# Side-chain swaps in a nanobody against a clostridial (2Fe-2S) ferredoxin domain-containing protein

The surface that the nanobody covers consists mainly of a helix, the loop after it and the following strand of a (2Fe-2S) ferredoxin domain-containing protein from Clostridia. All structures and outcomes here are computed predictions, and binding has not been measured.

Target sequence: MRSLEELKAIKEKAEKTISVRENTGASTITVAMGTCGISNGAREVLTAVIEELNTRGLANIHVTQTGCPGLCHKEPIVTVTVPGKNPYMYGKVTPENVKKIIVQHIVNNQPVTEWLVNLEE

Starting nanobody: QVQLVESGGGMVQPGGSLRLSCAASGFTLSDYNIAWVRRAPGKGPEWVSTIGSRDGSTYYADSVKGRFTISRDNAKNTLYLQMNSLKPEDTALYYCARVVITLEGGEIYSEAYWGQGTQVTVSS

Predicted complex (target, then binder):
């Protein structure tokens, strides 16, 4: 079990060692962590995102968390933003399909259109 | 101190070959997943290839699969990228990266090390 001081030291060290060679053009993966998302497995999805990024050593990708987007029946929601492109929102995401989203959308630059949230339907 | 130093870039005609090197110091390469990443003029970073820790599993972007080979020499603590059948679209600054992301107590921490890069230019 880690103490508060150990967690704070880990956070400070990690932030200070991030390379500054390129700070623009980073892709972003945002996991919605509102109450509905968490109830539908968003924490497991976030863990899977981190696992896949580490396994592939994908650099220059920013992982963030956000609150409820107001779309509870479509959660867990993951939003992928590639630099210079519009954000793509994925719904009903699982730990398994988020790994495919990372590979296909971020690595191969091909959004997984069948899993996108359709806000007009 | 963790350092990554890339070398082996240069100018080459289409269809040519180059081998890039990434010398690591301050850590053991085989303990980490290490990636080659490239940045073409006016574009964001593009992942090229990764070699996995310990078991040495390799992964490639579709755009380079079959033409590029990632490898490492653990005795020299050096990563390589053999690039064959080079195309003008492969022109970029190539660098190697070590990125570790952890989730502790609900907080996301990341640690990233990048080299300065080595330029590859494929001109007709």
């Amino acid at each position: 079990m880690r103490s508060l001081e150990e967690l704070k030291a880990i956070k400070e060290k990690a932030e200070k060692t991030i390379s500054v060679r390129e700070n623009t053009g980073a892709s972003t993966i945002t996991v919605a962590m509102g109450t509905c998302g968490i109830s539908n497995g968003a924490r497991e999805v976030l863990t899977a995102v981190i696992e896949e990024l580490n396994t592939r050593g994908l650099a220059n990708i920013h992982v963030t968390q956000t609150g409820c987007p107001g779309l509870c029946h479509k959660e867990p929601i993951v939003t992928v933003t590639v630099p210079g492109k519009n954000p793509y929102m994925y719904g009903k995401v699982t730990p398994e399909n988020v790994k495919k989203i990372i590979v296909q959308h971020i690595v191969n630059n091909q959004p997984v259109t069948e899993w996108l949230v359709n806000l007009e339907e | 101190q963790v350092q990554l130093v890339e070398s082996g870039g240069g100018m080459v005609q289409p269809g040519g070959s180059l081998r890039l090197s990434c010398a690591a110091s301050g850590f053991t390469l085989s303990d980490y997943n290490i990636a080659w990443v490239r940045r073409a003029p006016g574009k964001g970073p593009e992942w090229v290839s990764t070699i996995g820790s310990r078991d040495g599993s390799t992964y490639y972007a579709d755009s380079v699969k079959g033409r590029f080979t990632i490898s490492r020499d653990n005795a020299k603590n050096t990563l390589y990228l053999q690039m064959n059948s080079l195309k003008p679209e492969d022109t970029a600054l190539y660098y190697c990266a070590r990125v570790v992301i952890t989730l502790e107590g609900g907080e996301i921490y990341s640690e990233a090390y990048w080299g300065q890069g080595t330029q590859v230019t494929v001109s007709s």

Numbering is sequential along each chain and follows no antibody scheme. Each candidate is made from, and compared with, the best design so far, called the template.

## p.Glu104Asp

Binder Glu104, in CDR3, forms a salt bridge with target Arg2. The p.Glu104Asp variant, set against the template, is predicted to be a far weaker binder. No reliable pose emerges. Aspartate keeps the charge but is one methylene shorter, so the salt bridge may depend on reach.

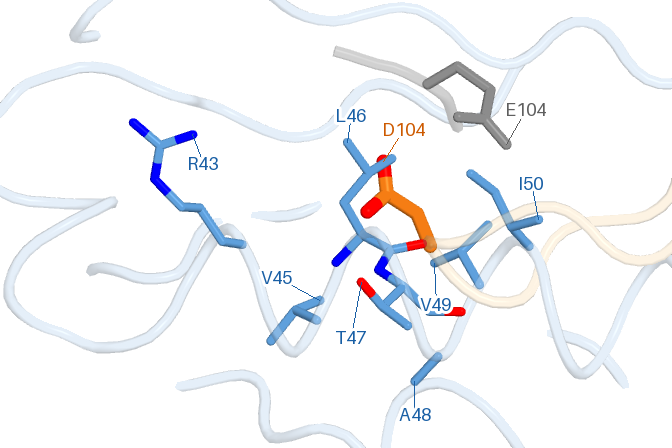
The p.Glu104Asp swap overlaid on the template pose, with the old side chain gray, the new one orange and target residues, including Arg43, Leu46 and Ile50, blue. Each close-up shows one of several predicted models, with close polar atoms joined by dashes; the discussion ignores those that don't recur across predictions.

## p.Leu103Glu

Binder Leu103, in CDR3, rests against Leu46 on the target helix. Relative to the template, p.Leu103Glu is predicted to disfavor complex formation. The candidate cannot be placed with confidence, plausibly because a carboxylate is costly to bury against a hydrophobic side chain.

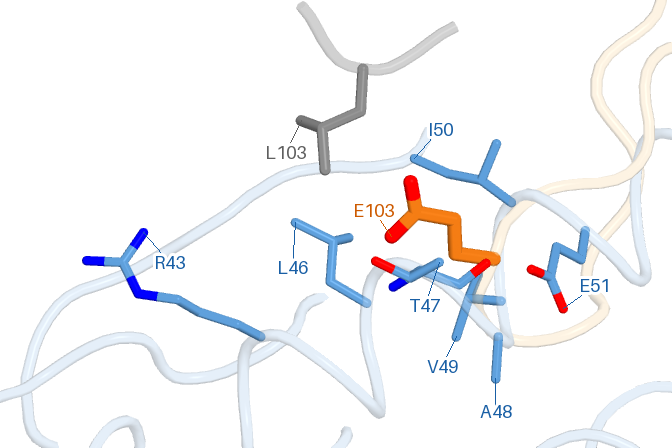
The p.Leu103Glu swap overlaid on the template pose, near target Arg43, Leu46 and Ile50.

## p.Val100Leu

Binder Val100, in CDR3, only grazes target Asn54. Swap in p.Val100Leu and the nanobody ends up a stronger predicted binder. Leucine makes the same marginal contact, and binder Asn33 stops leaning on target Thr55, so the contacts do not explain the gain. Removing a β-branched side chain may ease the loop's conformation. This candidate becomes the template.

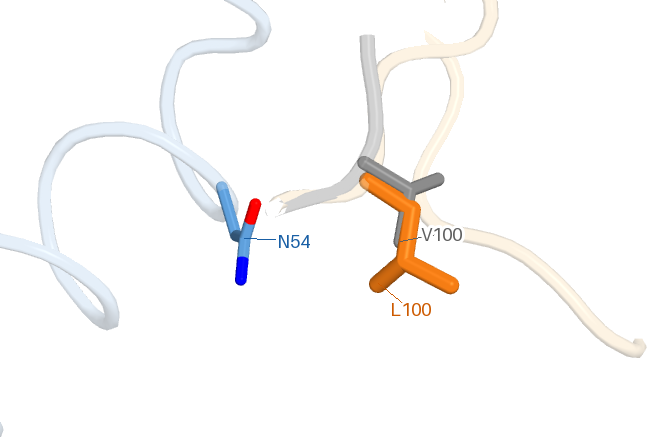
The p.Val100Leu swap beside target Asn54.

## p.Ser110Asp

Binder Ser110, in CDR3, lightly brushes target Thr17 and Ile18. For p.Ser110Asp, the computed binding verdict is strongly unfavorable. The bound arrangement is uncertain, but a larger, charged group may be poorly accommodated beside the isoleucine.

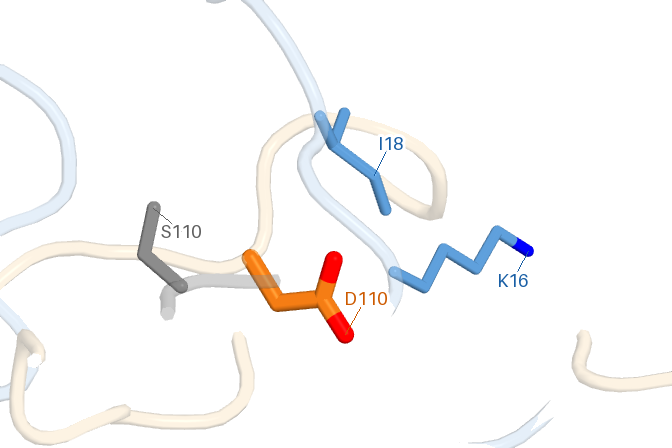
The p.Ser110Asp swap overlaid on the template pose, near target Lys16 and Ile18.

## p.Leu103Ile

This swap replaces binder Leu103, which contacts target Leu46, with its isomer. The p.Leu103Ile variant is expected to bind about as well as the template. Isoleucine keeps that contact and also reaches target Ile50, suggesting that either aliphatic shape suits this helix face. The template retains leucine.

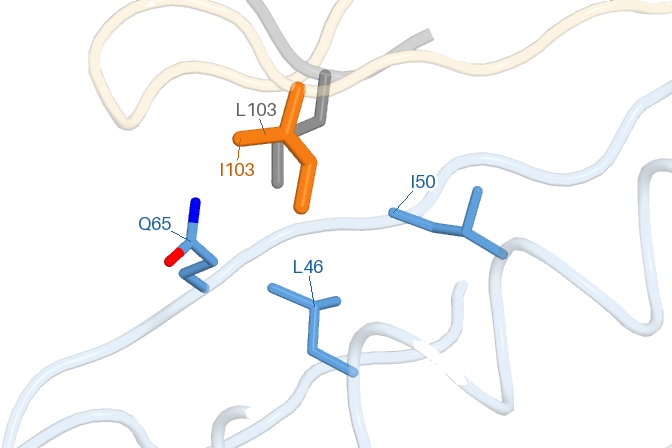
The p.Leu103Ile swap with target Leu46, Ile50 and Gln65.

## p.Asn33Phe

Binder Asn33, in CDR1, hydrogen-bonds to the backbone of target Asn54, near the end of the helix. Put simply, p.Asn33Phe is predicted to make the binder stick less tightly. No dependable complex results. Phenylalanine is bulkier and its ring cannot supply that bond, which probably accounts for the loss.

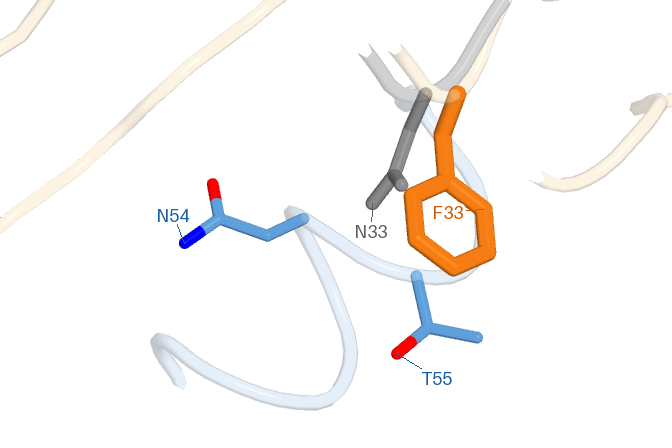
The p.Asn33Phe swap with target Asn54 and Thr55.

## p.Asn33Leu

Here binder Asn33, bonded to the backbone of target Asn54, gives way to a nonpolar residue of similar size. The p.Asn33Leu variant, set against the template, is a far weaker binder in the prediction. Its placement is unresolved. Since leucine roughly matches asparagine in shape, the missing amide seems more important than bulk.

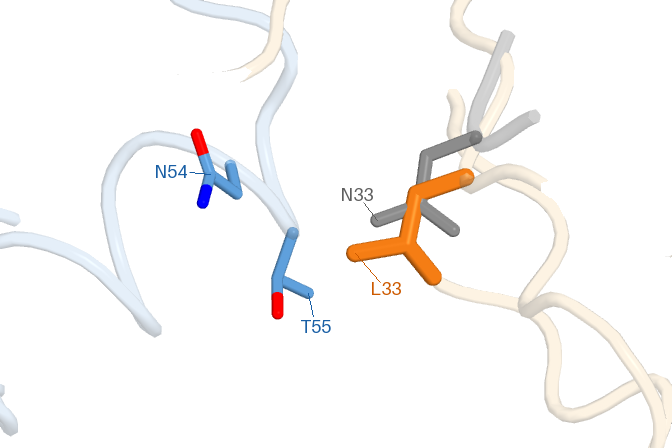
The p.Asn33Leu swap with target Asn54 and Thr55.

## p.Val99Tyr

Binder Val99, in CDR3, lies against Ala59 in the target loop. Relative to the template, p.Val99Tyr seems to leave modelled complex formation essentially unaffected. The pose shifts, and tyrosine contacts target Leu58 and Ala59 while hydrogen-bonding to the Ile61 backbone. The rearrangement may offset these additions. Valine stays.

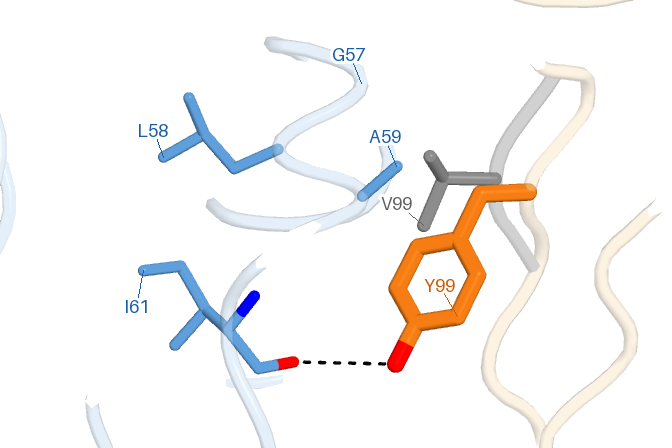
The p.Val99Tyr swap with target Gly57, Leu58, Ala59 and Ile61.

## p.Thr50Gly

Binder Thr50, in CDR2, presses against target Arg56. Swap in p.Thr50Gly and the nanobody ends up with stronger predicted binding. Glycine hardly meets the arginine, but binder Tyr59 now does, and binder Asn33 settles against target Asn54 and Thr55. Removing the side chain apparently lets neighboring residues close around the helix end. The swap joins p.Val100Leu in the template.

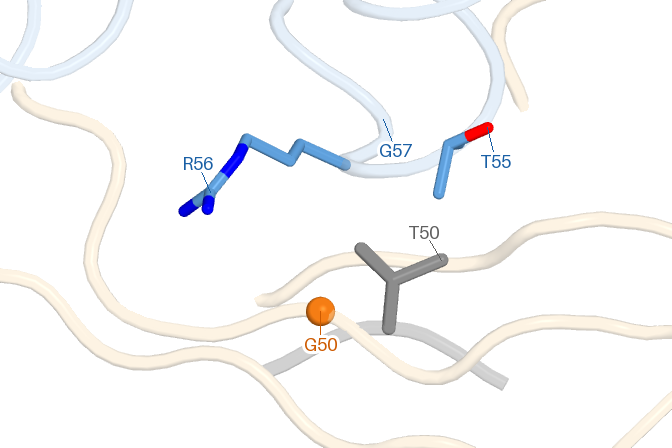
The p.Thr50Gly swap with target Thr55, Arg56 and Gly57.

## p.Ile101Asn

Binder Ile101, in CDR3, sits on target Ile50 and Leu53, and its backbone hydrogen-bonds to target Asn54. Looking at p.Ile101Asn, the predicted binding verdict is unfavorable. Asparagine adds a hydrogen bond to target Asn54 but gives up Leu53, and binder Ile108 loses target Thr64 and Gln65. The polar bond probably fails to repay the lost packing.

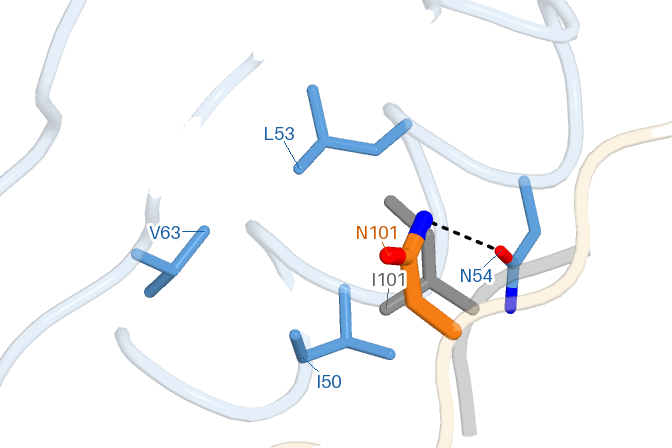
The p.Ile101Asn swap with target Ile50, Leu53, Asn54 and Val63.

## p.Asn33Leu with Gly50 in the binder

In the current template, binder Asn33 nestles against target Asn54 and Thr55 and still bonds to the Asn54 backbone. The p.Asn33Leu variant is expected to bind far less tightly than the template. Again there is no trustworthy pose, suggesting that the amide matters with either threonine or glycine at binder position 50.

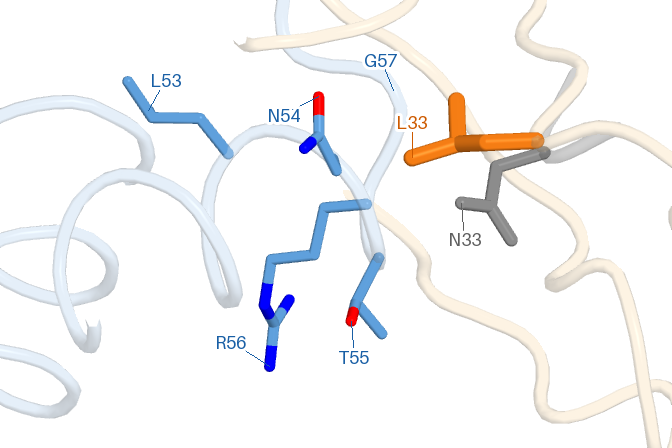
The p.Asn33Leu swap overlaid on the template pose, near target Leu53 through Gly57.

## p.Leu100Ser

Binder Leu100 makes only glancing contact with target Asn54. Put simply, p.Leu100Ser leaves the binder predicted to stick much as before. Serine is equally peripheral, so leucine's advantage over valine probably owes little to hydrophobicity and may reflect the absence of β-branching. Leucine is retained.

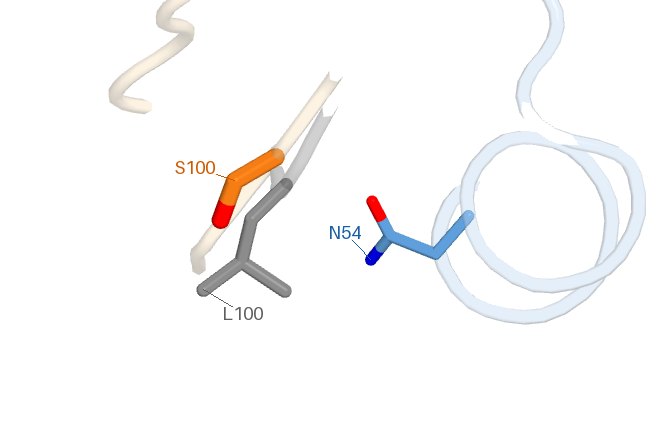
The p.Leu100Ser swap beside target Asn54.

## p.Ile108Met

Binder Ile108, in CDR3, lies across Val63, Thr64 and Gln65 along the target strand. The p.Ile108Met variant, set against the template, is a weaker binder as modelled. The nanobody shifts, and methionine keeps only the contact with target Val63. A flexible, unbranched chain may cover the strand less effectively.

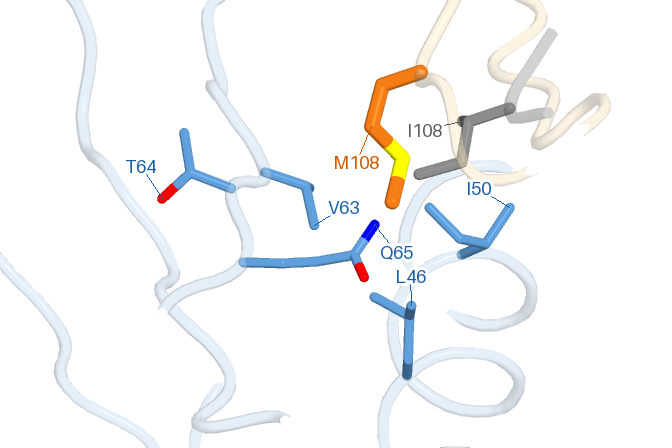
The p.Ile108Met swap with target Leu46, Val63, Thr64 and Gln65.

## p.Gly50Gln

Binder Gly50 is just within reach of target Arg56. Relative to the template, p.Gly50Gln is predicted to strongly disfavor complex formation. In the altered pose, glutamine merely skims target Gly57 and Leu58. Binder Asn33 trades its packing against target Asn54 for Gly57, which binder Ala35 no longer touches, and framework contacts rearrange around target Asn60. The side chain likely acts as a wedge where there is little room.

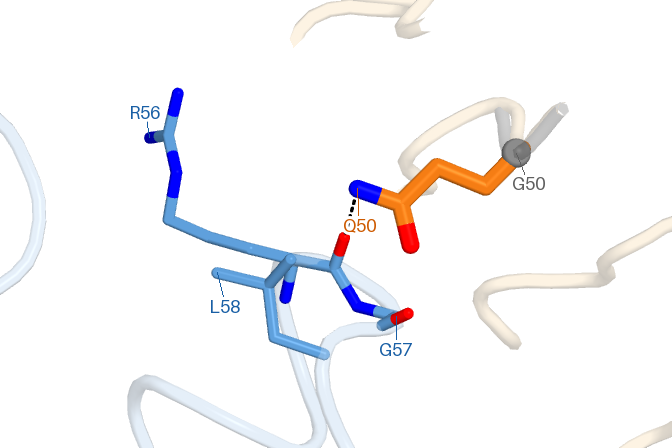
The p.Gly50Gln swap, with the template overlaid on the new pose, near target Arg56, Gly57 and Leu58.

## p.Val99His

Binder Val99 still contacts target Ala59. Swap in p.Val99His and the nanobody ends up with about the same predicted binding as the template. Histidine keeps that contact and bonds to the backbone of target Leu58 in a shifted pose. As with tyrosine, repositioning may cancel the benefit of the bond, and valine is kept.

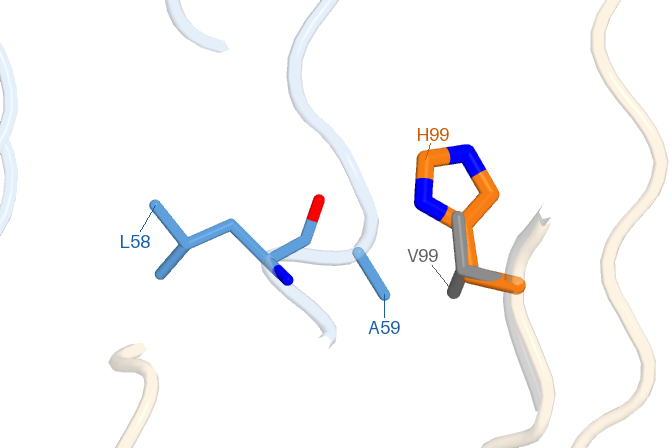
The p.Val99His swap, with the template overlaid on the new pose, near target Leu58 and Ala59.

## p.Glu111Tyr

Binder Glu111, in CDR3, has no persistent partner on the target. For p.Glu111Tyr, the computed binding verdict is strongly unfavorable. No clear binding mode emerges, and direct contacts do not explain the loss. The ring might crowd the interface, or glutamate might support the loop's shape.

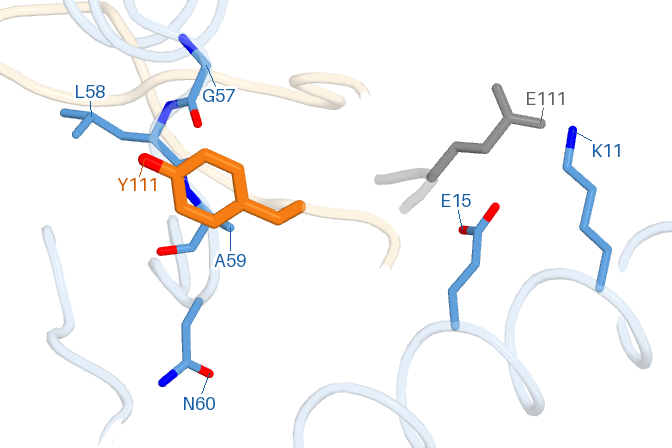
The p.Glu111Tyr swap overlaid on the template pose, near target Lys11, Glu15 and Gly57 through Asn60.

## p.Ile101Tyr

Binder Ile101 covers target Ile50 and Leu53 and bonds through its backbone to target Asn54. The p.Ile101Tyr variant is expected to bind more tightly than the template. Tyrosine preserves these interactions, extends its packing to target Asn54, Leu58 and Ile61, and hydrogen-bonds to the Leu58 and Ile61 backbones. As the pose adjusts, binder Val99 gains target Gly57, while binder Asn33 and Ile108 lose target Thr55 and Thr64, respectively. The ring probably fills a hydrophobic recess between helix and strand, with its hydroxyl satisfying backbone groups at the edge. The swap is carried forward.

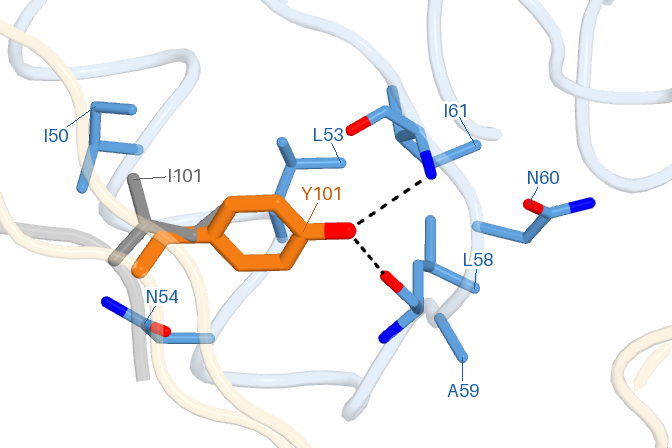
The p.Ile101Tyr swap with target Ile50, Leu53, Asn54, Leu58 and Ile61.

## p.Thr50Gly + p.Val100Leu + p.Ile101Tyr

The best design overall combines these three swaps and is predicted to bind far better than the starting nanobody, with a confidently modelled interface.

Final sequence: QVQLVESGGGMVQPGGSLRLSCAASGFTLSDYNIAWVRRAPGKGPEWVSGIGSRDGSTYYADSVKGRFTISRDNAKNTLYLQMNSLKPEDTALYYCARVLYTLEGGEIYSEAYWGQGTQVTVSS

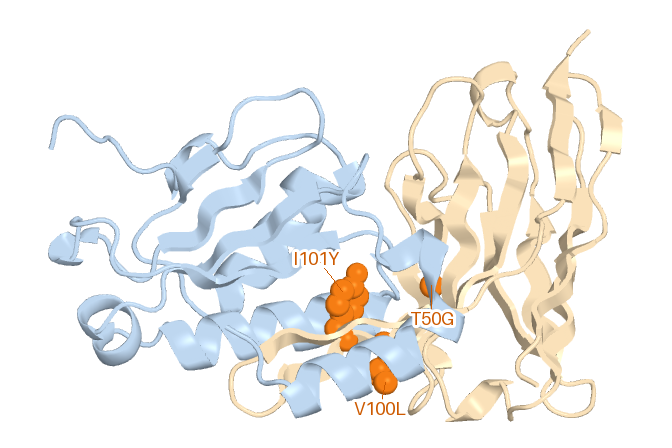
The whole final complex, with the target pale blue, the binder pale orange and the changes of p.Thr50Gly + p.Val100Leu + p.Ile101Tyr as orange spheres.

The predictions favor a CDR3 that lays hydrophobic side chains across the target's helix and strand. Binder position 101 does best with tyrosine, which combines nonpolar packing with hydrogen bonds to the target backbone. Position 103 takes leucine or isoleucine against target Leu46, and position 108 prefers isoleucine to methionine along the strand.

At the helix end, the predictions favor asparagine at binder position 33, bonded to the backbone of target Asn54, and glycine at position 50, apparently for close approach. Binder Trp47, Tyr59 and Asp62 extend the interface over target Arg56, Val107 and Asn108, although no candidate tests them.

Binder position 99 accepts valine, tyrosine or histidine, and position 100 does better with leucine or serine than with valine. The binder changes predicted to be worth avoiding are nonpolar residues at 33, a long side chain at 50, a small polar residue at 101, negative charge at 103 or 110, a shorter acid at 104 and tyrosine at 111.